# A nanobody against an AcrR-family regulator

An arginine stands out from one helix of the target, its long, positively charged side chain a single turn away from a tyrosine ring. The target is a DNA-binding transcriptional regulator of the AcrR family, possibly just one domain of it, and the binder is a nanobody of 114 residues.

Target sequence: MKPNAEEYYNPSREYLSRLINALKEKRYSMTEISRRIGVSRGTIYNHLRDESDPRYRPHPYTLQFALEKLLGEDKSNI

Starting nanobody: QVQLQESGGGLVQAGGSLRLSCAASGSVTSLNSAGWYRQAPGKQREFVAISIGSYTQYAGSVKGRFTISRDNAKNTVYLQMNSLEPEDTAVYYCNVPQKGRSYWGQGTQVTVSA

Backbone model:
């Protein structure tokens, strides 16, 4: 899959949560995700805050794309 | 702009099957992800299924009975619903991201009678 924010960006918190859950079902820990994509756990958790939290911001496409690429990999290559 | 049209809903007896379709039209080049959600009367909309590339995820209540799939040539996502139960009665919505937005269809009614 090529990156294309104009076509593929989904800014919803629900979508980010689904991506993280998908990786957890493949037995990634948050520490492993953070290490693999180069984004701190704190940053990832901030994008998962309740949308009513004034500190909530939608995730950037770059985070979405990195998680989608990680999800497409065979975990045995880690 | 992207338009989503759901179809395939209807009335079916418990144990029956339905196949929902969600056709994306307008400024759509391909679908990388798509999801199905549902809302029963008096309840909040809940997650049913999502397809992200080759990965699929299902709500626990539908796992093993429902299958999400995509047809890239038609820019269409499907939900095959088998072994339907009265608690599956709801309006089903598809959700497709495009152009930095999250698009929703108008919904299709599924009613499962005992």
């Amino acid at each position: 899959m090529k990156p294309n924010a104009e076509e593929y960006y989904n800014p919803s918190r629900e979508y980010l949560s689904r991506l993280i859950n998908a990786l957890k079902e493949k037995r990634y820990s948050m520490t492993e995700i953070s290490r693999r994509i180069g984004v701190s756990r704190g940053t990832i958790y901030n994008h998962l805050r309740d949308e009513s939290d004034p500190r909530y911001r939608p995730h950037p496409y770059t985070l979405q794309f990195a998680l989608e690429k990680l999800l497409g990999e065979d975990k045995s290559n880690i | 702009q992207v338009q989503l049209q759901e179809s395939g809903g209807g009335l079916v007896q418990a144990g029956g099957s339905l196949r929902l379709s969600c056709a994306a039209s307008g400024s759509v080049t391909s679908l990388n992800s798509a999801g199905w959600y549902r809302q029963a009367p008096g309840k909040q909309r809940e997650f049913v299924a999502i397809s992200i590339g080759s990965y699929t995820q299902y709500a626990g209540s539908v796992k093993g009975r429902f299958t999400i799939s995509r047809d890239n040539a038609k820019n269409t996502v499907y939900l095959q619903m088998n072994s339907l139960e009265p608690e599956d009665t709801a309006v089903y919505y598809c959700n497709v991201p495009q152009k930095g937005r999250s698009y929703w269809g108008q919904g299709t009614q599924v009613t499962v009678s005992a």

Nothing here is measured in a lab: structures and outcomes alike are computer predictions. Numbering runs sequentially along each chain, not by an antibody scheme. Every substitution is in the nanobody, mostly in its binding loops, CDR1 to CDR3. Each variant is made from the running best and compared with it, beginning with the starting design, which has no reliably predicted position on the target.

## CDR3 and CDR1

What does S102H do in CDR3? With the starting pose uncertain, Ser102 has no known partner. The variant ranks worse and is dropped. It has no dependable pose either, so contacts cannot explain the decline.

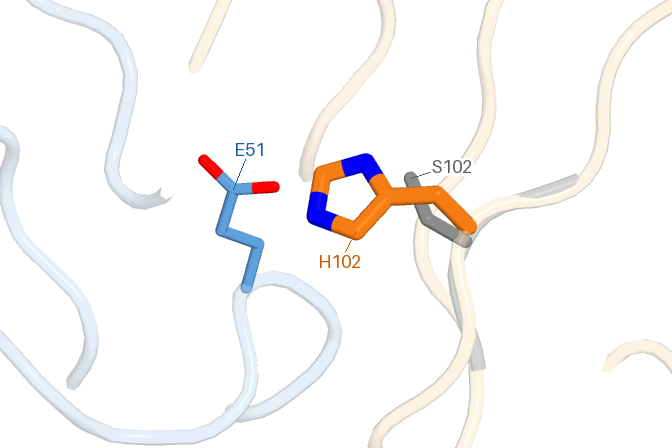
S102H near the target's Glu51, with the old binder laid onto the new pose, the old side chain gray, the new one orange and target residues blue. Here and below, any dashes link polar atoms that lie close in one sampled model; a bond that most other predictions lack is treated as absent in the text.

What about P97H, in the same loop? No contacts can be assigned to Pro97 yet. The ranking hardly moves, and proline stays. His97 is modelled against the target's Asn10, with a hydrogen bond to the backbone of Tyr9, but these contacts bring no evident advantage.

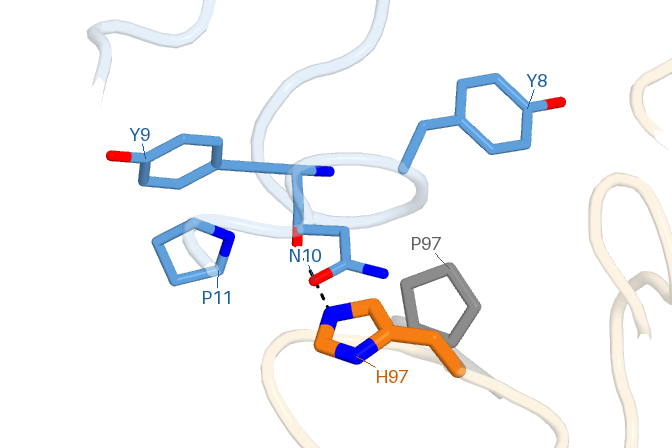
P97H with the target's Tyr8, Tyr9, Asn10 and Pro11.

How does CDR1 respond to T29Y? Thr29 likewise has no established contact. The variant ranks about the same and is set aside. Even with a large aromatic ring here, the nanobody's placement remains uncertain.

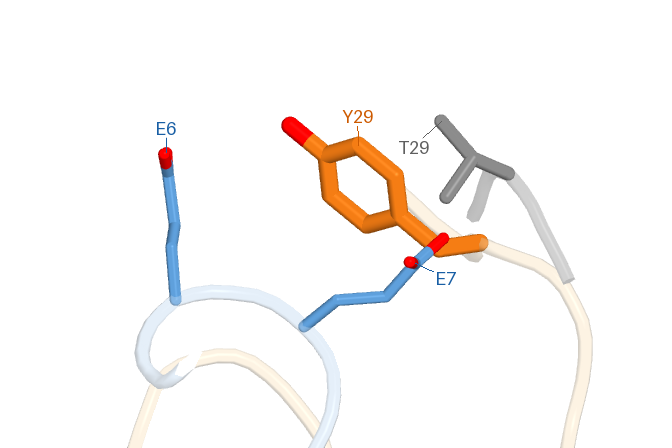
T29Y with the target's Glu6 and Glu7.

And S30T, one position along? What Ser30 touches is also unknown. The ranking is essentially unchanged, so the starting design remains the running best. Threonine adds only a methyl group, and the pose is still unresolved.

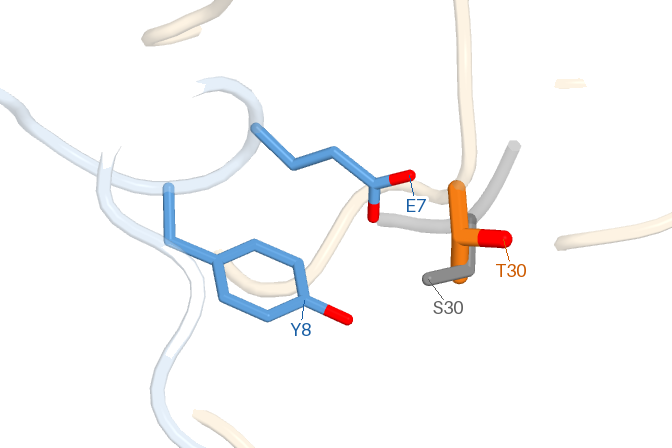
S30T with the target's Glu7 and Tyr8.

## CDR2 and the target's helices

What happens when G53L, T56A and Q57M enter CDR2 together? None of the three original residues has a defined partner. This variant ranks better and becomes the running best, with all three carried forward.

There is now a pose to read. Leu53 rests against the target's Met1 and Glu68, Met57 lies along its Arg18, Asn21, Ala22 and Glu25, and Ala56 makes no consistent contact. Leucine and methionine plausibly supply nonpolar surface to cover the alanine and the carbon stems of charged side chains, though no substitution can be credited individually.

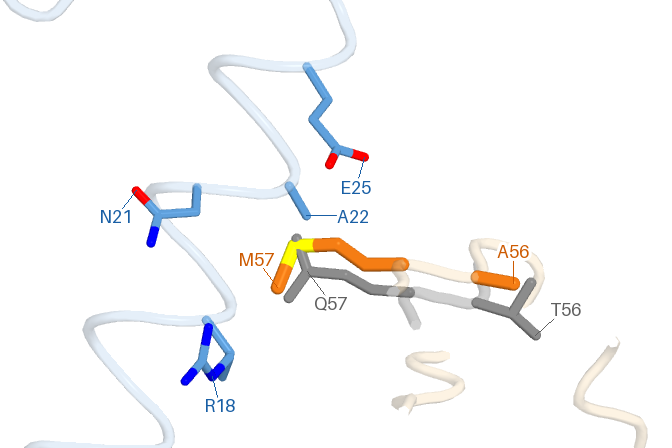
Q57M and T56A with the target's Arg18, Asn21, Ala22 and Glu25.

How do S33F, I50M and M57K fare as a set? Ser33, in CDR1, touches the target's Tyr15, Ile50 touches Tyr15 and Arg18, and Met57 covers the stretch from Arg18 to Glu25. The set ranks worse and is discarded. The pose becomes uncertain. Phenylalanine might crowd the target's Tyr15, or lysine might be repelled by its Arg18, but the effects cannot be separated.

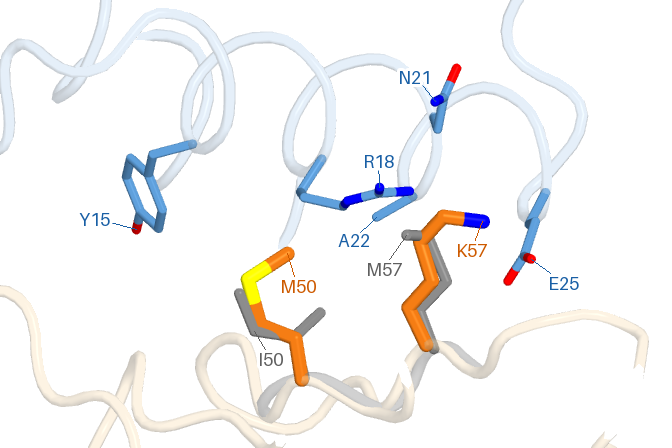
M57K and I50M, laid onto the earlier design's pose, with the target's Tyr15, Arg18, Asn21, Ala22 and Glu25.

What comes of I52F alone? Ile52 nestles among the target's Tyr15, Leu19 and Leu71, a hydrophobic patch. The variant ranks far worse, and isoleucine is retained. No reliable pose survives. Since both residues are hydrophobic, shape is the likely issue: a broad, rigid ring may not fit where a compact, branched chain does.

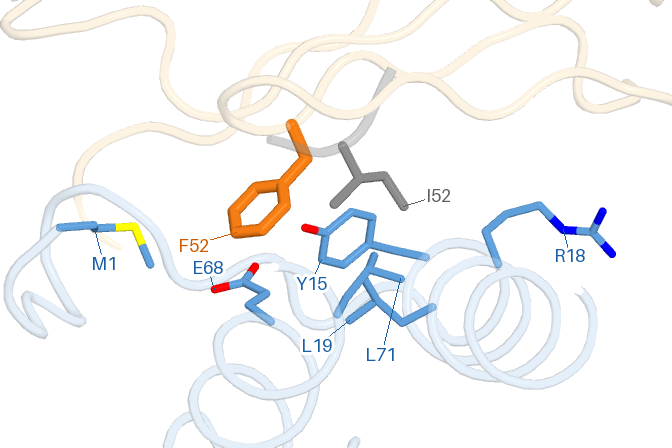
I52F with the target's Met1, Tyr15, Arg18, Leu19, Glu68 and Leu71.

What is the effect of Y55R? Tyr55 lies against the target's Ala22, Lys26 and Leu71 and forms a hydrogen bond to Glu25. Arginine ranks far worse and is not kept. The model can no longer place the nanobody with confidence. Arginine could in principle pair with the target's Glu25, but it probably replaces the ring's packing poorly, and it brings positive charge near Lys26.

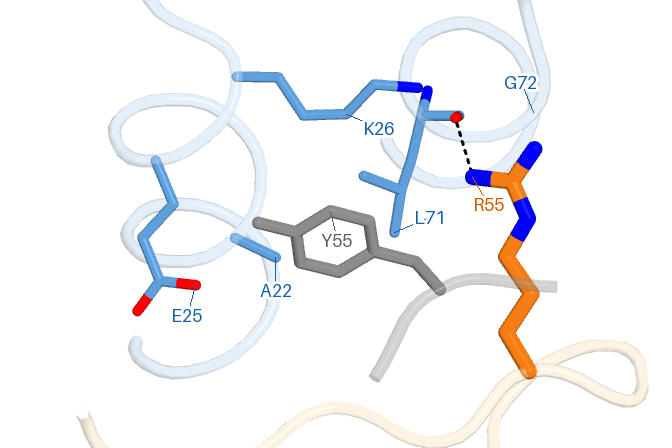
Y55R with the target's Ala22, Glu25, Lys26, Leu71 and Gly72.

## The three loops across the site

What does P97K do in CDR3? In the running best, Pro97 sits against the target's Asn10. The result is a far worse ranking, so proline stays. With no trustworthy pose, the reason is conjecture: lysine may put a positive charge in a partly buried spot close to the target's Arg18.

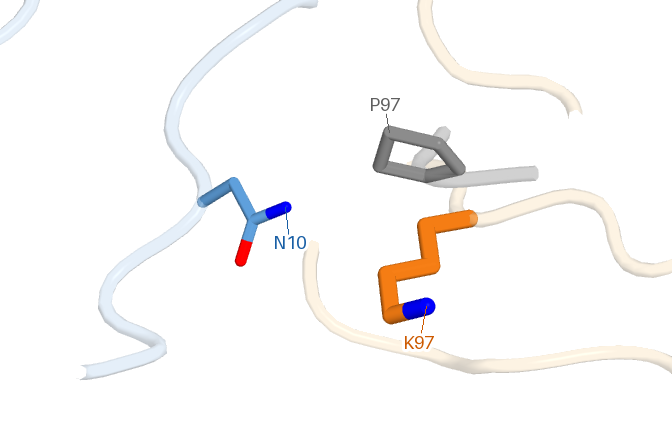
P97K with the target's Asn10.

How does the combination of I52W, L53V and P97R rank? Ile52 meets the target's Tyr15, Leu19 and Leu71, Leu53 meets Met1 and Glu68, and Pro97 meets Asn10. It ranks far worse and is dropped. The pose is again unresolved. A ring at 52 and a positive charge at 97 each echo an earlier setback, so little can be learned about Val53.

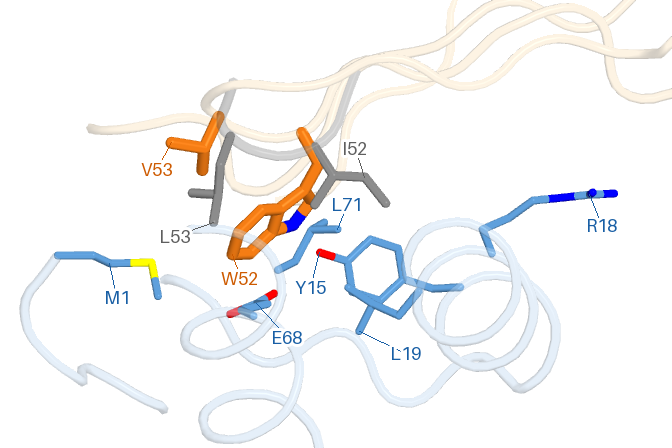
I52W and L53V, laid onto the earlier design's pose, with the target's Met1, Tyr15, Arg18, Leu19, Glu68 and Leu71.

What follows from N32E and S33G in CDR1, with Q98Y in CDR3? Asn32 contacts the target's Tyr8, Ser33 contacts Tyr15, and Gln98 only grazes Glu7. Together they rank far worse, and none is kept. No dependable placement remains. Glutamate adds negative charge near the target's acidic Glu6 and Glu7, glycine removes a side chain and tyrosine adds bulk, and any of these could be responsible.

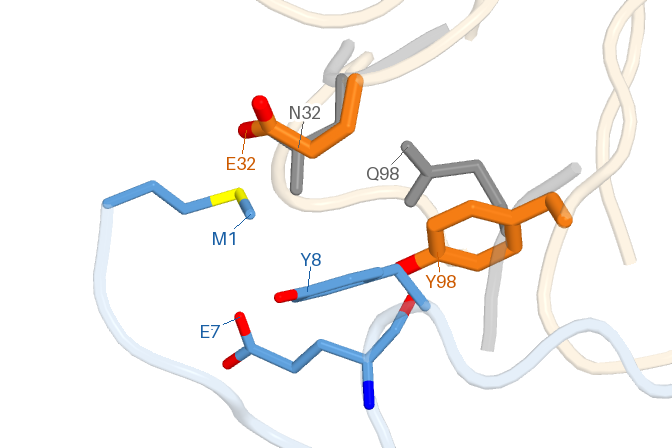
N32E and Q98Y with the target's Met1, Glu7 and Tyr8.

And I52Y, Y55E and K99R together? Ile52 occupies the target's hydrophobic patch, and Tyr55 reaches its Ala22, Glu25, Lys26 and Leu71. Lys99 lies against the target's Glu7, their backbones joined by a hydrogen bond. The variant ranks worse, leaving the running best as it is. Its pose is uncertain. A ring at 52 or a glutamate facing the target's Glu25 could account for that, and Arg99 cannot be judged separately.

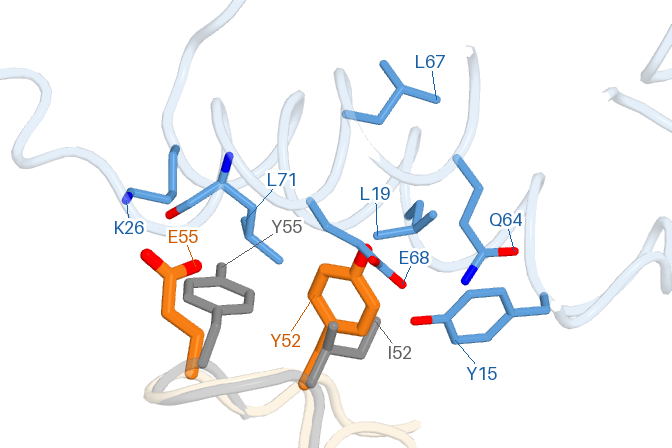
I52Y and Y55E, laid onto the earlier design's pose, with the target's Tyr15, Leu19, Lys26, Gln64, Leu67, Glu68 and Leu71.

## Around the target's N-terminal loop

What does G100E change in CDR3? Gly100 only brushes the target's Glu6, Tyr9 and Pro11. The variant ranks better and takes over as the running best. Glu100 leans on the target's Tyr9 and forms a backbone-to-backbone hydrogen bond with it, while the nanobody's Thr29 loses a hydrogen bond to the target's Glu7. The new bond does not involve the acidic group, so the gain may owe more to how the loop sits than to charge.

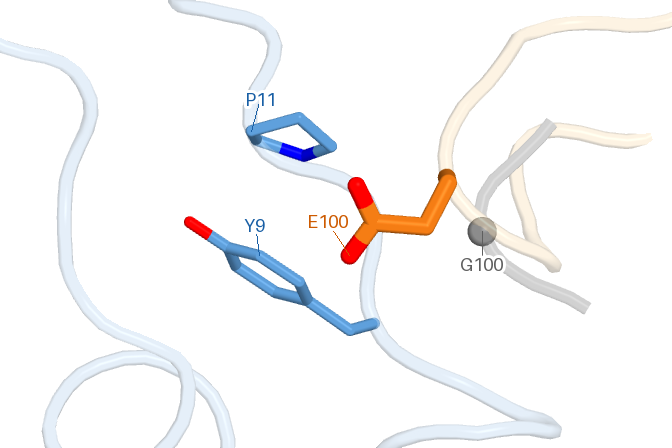
G100E with the target's Tyr9 and Pro11.

How does P97L compare? Pro97 now touches the target's Tyr15, and its backbone forms a hydrogen bond with Asn10. Leucine ranks better and is carried forward.

Leu97 reaches across the target's Glu14, Tyr15 and Arg18. Elsewhere, the nanobody's Ser30 gains contacts with the target's Glu7 and Tyr8, as does Ser33 with Arg18. Ile52 loses touch with the target's Leu71, and Leu53 with its Met1. A flexible, nonpolar side chain seems to suit this surface of ring and carbon stems, given that histidine made no difference and lysine ranked far worse, although both were tried in earlier designs.

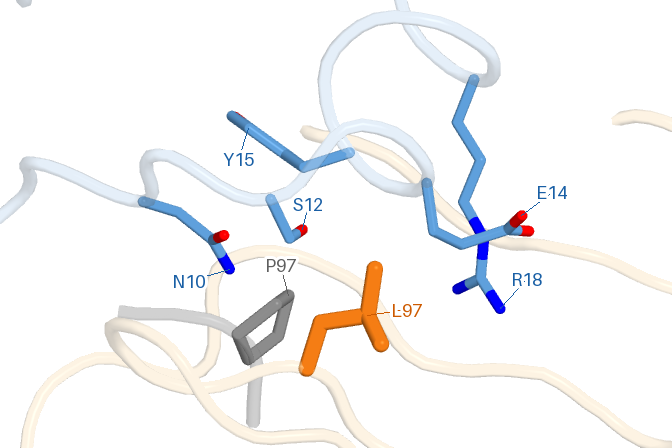
P97L with the target's Asn10, Ser12, Glu14, Tyr15 and Arg18.

What about N32Y in CDR1? Asn32 now forms hydrogen bonds with the target's Asn10 and the backbone of Tyr8, and it nestles against Asn10 and Tyr15. Tyrosine ranks worse, so asparagine remains. Tyr32 contacts only the target's Tyr8, while the nanobody's Ser30 loses its packing on Tyr8 and Ser33 its packing on Arg18. The larger side chain probably fits this space poorly and disturbs its neighbors.

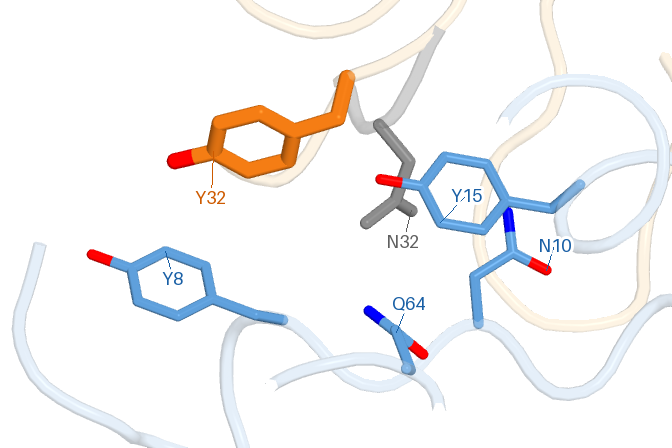
N32Y with the target's Tyr8, Asn10, Tyr15 and Gln64.

What happens with E100G, which restores the original residue? At this stage Glu100 simply rests on the target's Pro11. The variant ranks better and becomes the running best. The backbones of Gly100 and Leu97 both form hydrogen bonds with the target's Asn10, although the nanobody's Ser30 loses its bond to the target's Glu7 and Asn32 loses both of its own.

Position 100 has thus improved the ranking in both directions, with P97L arriving in between. Perhaps glycine's flexibility helps the loop settle once leucine replaces the rigid proline, but the contacts do not establish this.

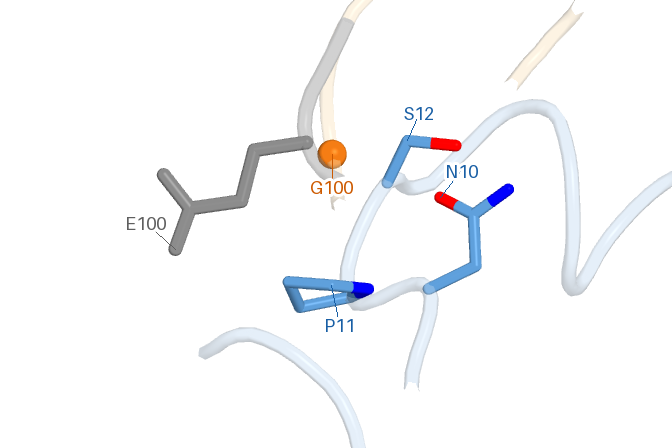
E100G with the target's Asn10, Pro11 and Ser12.

What does K99G do next door? Lys99 makes only glancing contact with the target's Glu6, Glu7, Tyr9, Asn10 and Pro11. The variant ranks worse, and lysine stays. Gly99 still skims the last three of these but no longer reaches the glutamates. Such light contacts explain little, though the loss of electrostatic attraction or an overly floppy loop could contribute.

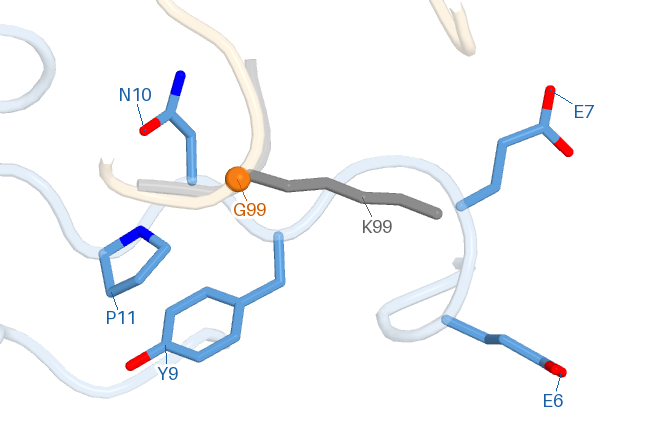
K99G with the target's Glu6, Glu7, Tyr9, Asn10 and Pro11.

## CDR2 and the face around the target's Arg18

How do I52Y, Y55W and M57D work out together? Ile52 now touches the target's Tyr15, Arg18 and Leu19. Tyr55 covers its Ala22, Glu25, Lys26 and Leu71, with a hydrogen bond to Glu25, and Met57 lies on Asn21, Ala22 and Glu25. The trio ranks far worse and is discarded.

The nanobody shifts on the target. Tyr52 keeps the target's Tyr15 and Arg18 but loses Leu19. Trp55 leaves Glu25 and Lys26, moving toward Arg18 and Leu19 and forming a hydrogen bond with Tyr15, while Asp57 makes a salt bridge with Arg18. The nanobody's Asn32, Phe47 and Leu53 gain contacts, but Ser33 and Tyr37 lose their hydrogen bonds to the target's Arg18. The bulkier rings may force a poorer arrangement that the salt bridge cannot offset, though the three effects are entangled.

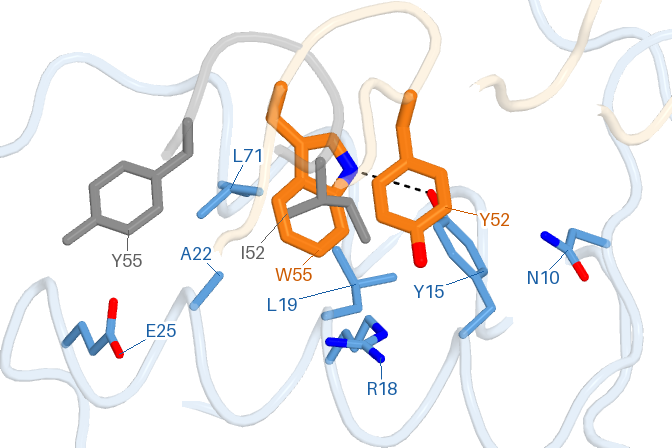
Y55W and I52Y with the target's Asn10, Tyr15, Arg18, Leu19, Ala22, Glu25 and Leu71.

## The whole interface

The best design overall carries G53L, T56A, Q57M and P97L, with position 100 back at glycine. It ranks far better than the start and has a confidently predicted interface, though whether it really binds is unknown.

Final nanobody: QVQLQESGGGLVQAGGSLRLSCAASGSVTSLNSAGWYRQAPGKQREFVAISILSYAMYAGSVKGRFTISRDNAKNTVYLQMNSLEPEDTAVYYCNVLQKGRSYWGQGTQVTVSA

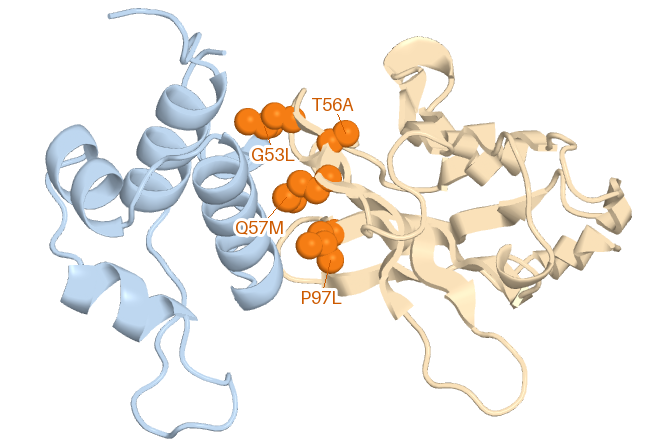
The final complex, with the target pale blue, the binder pale orange and the side chains that differ from the start as orange spheres.

## What this target wants from a binder

The predictions favor a binder that surrounds the target's Tyr15 and Arg18. The nanobody's Ile50, Ile52 and Leu97 provide nonpolar packing there, while Ser33, Asn95 and the framework residue Tyr37 form hydrogen bonds with the arginine. Single substitutions support a compact aliphatic residue at 52 and leucine at 97. The other roles rest mainly on the modelled structure.

Farther along the helix, they favor tyrosine at 55, whose ring covers the target's Ala22, Lys26 and Leu71 and whose hydroxyl can bond to Glu25. Nonpolar Leu53 and Met57 extend the contact, although their benefit is seen only jointly with Ala56. At the target's Asn10, the preference is for backbone hydrogen bonds from CDR3, with glycine at 100 when leucine is at 97, and lysine kept at 99.

The predictions disfavor aromatic rings at 52, positive charge at 97, arginine at 55, tyrosine at 32 and glycine at 99. Across the site, close-fitting nonpolar side chains with well-placed hydrogen bonds generally rank better than extra bulk or charge.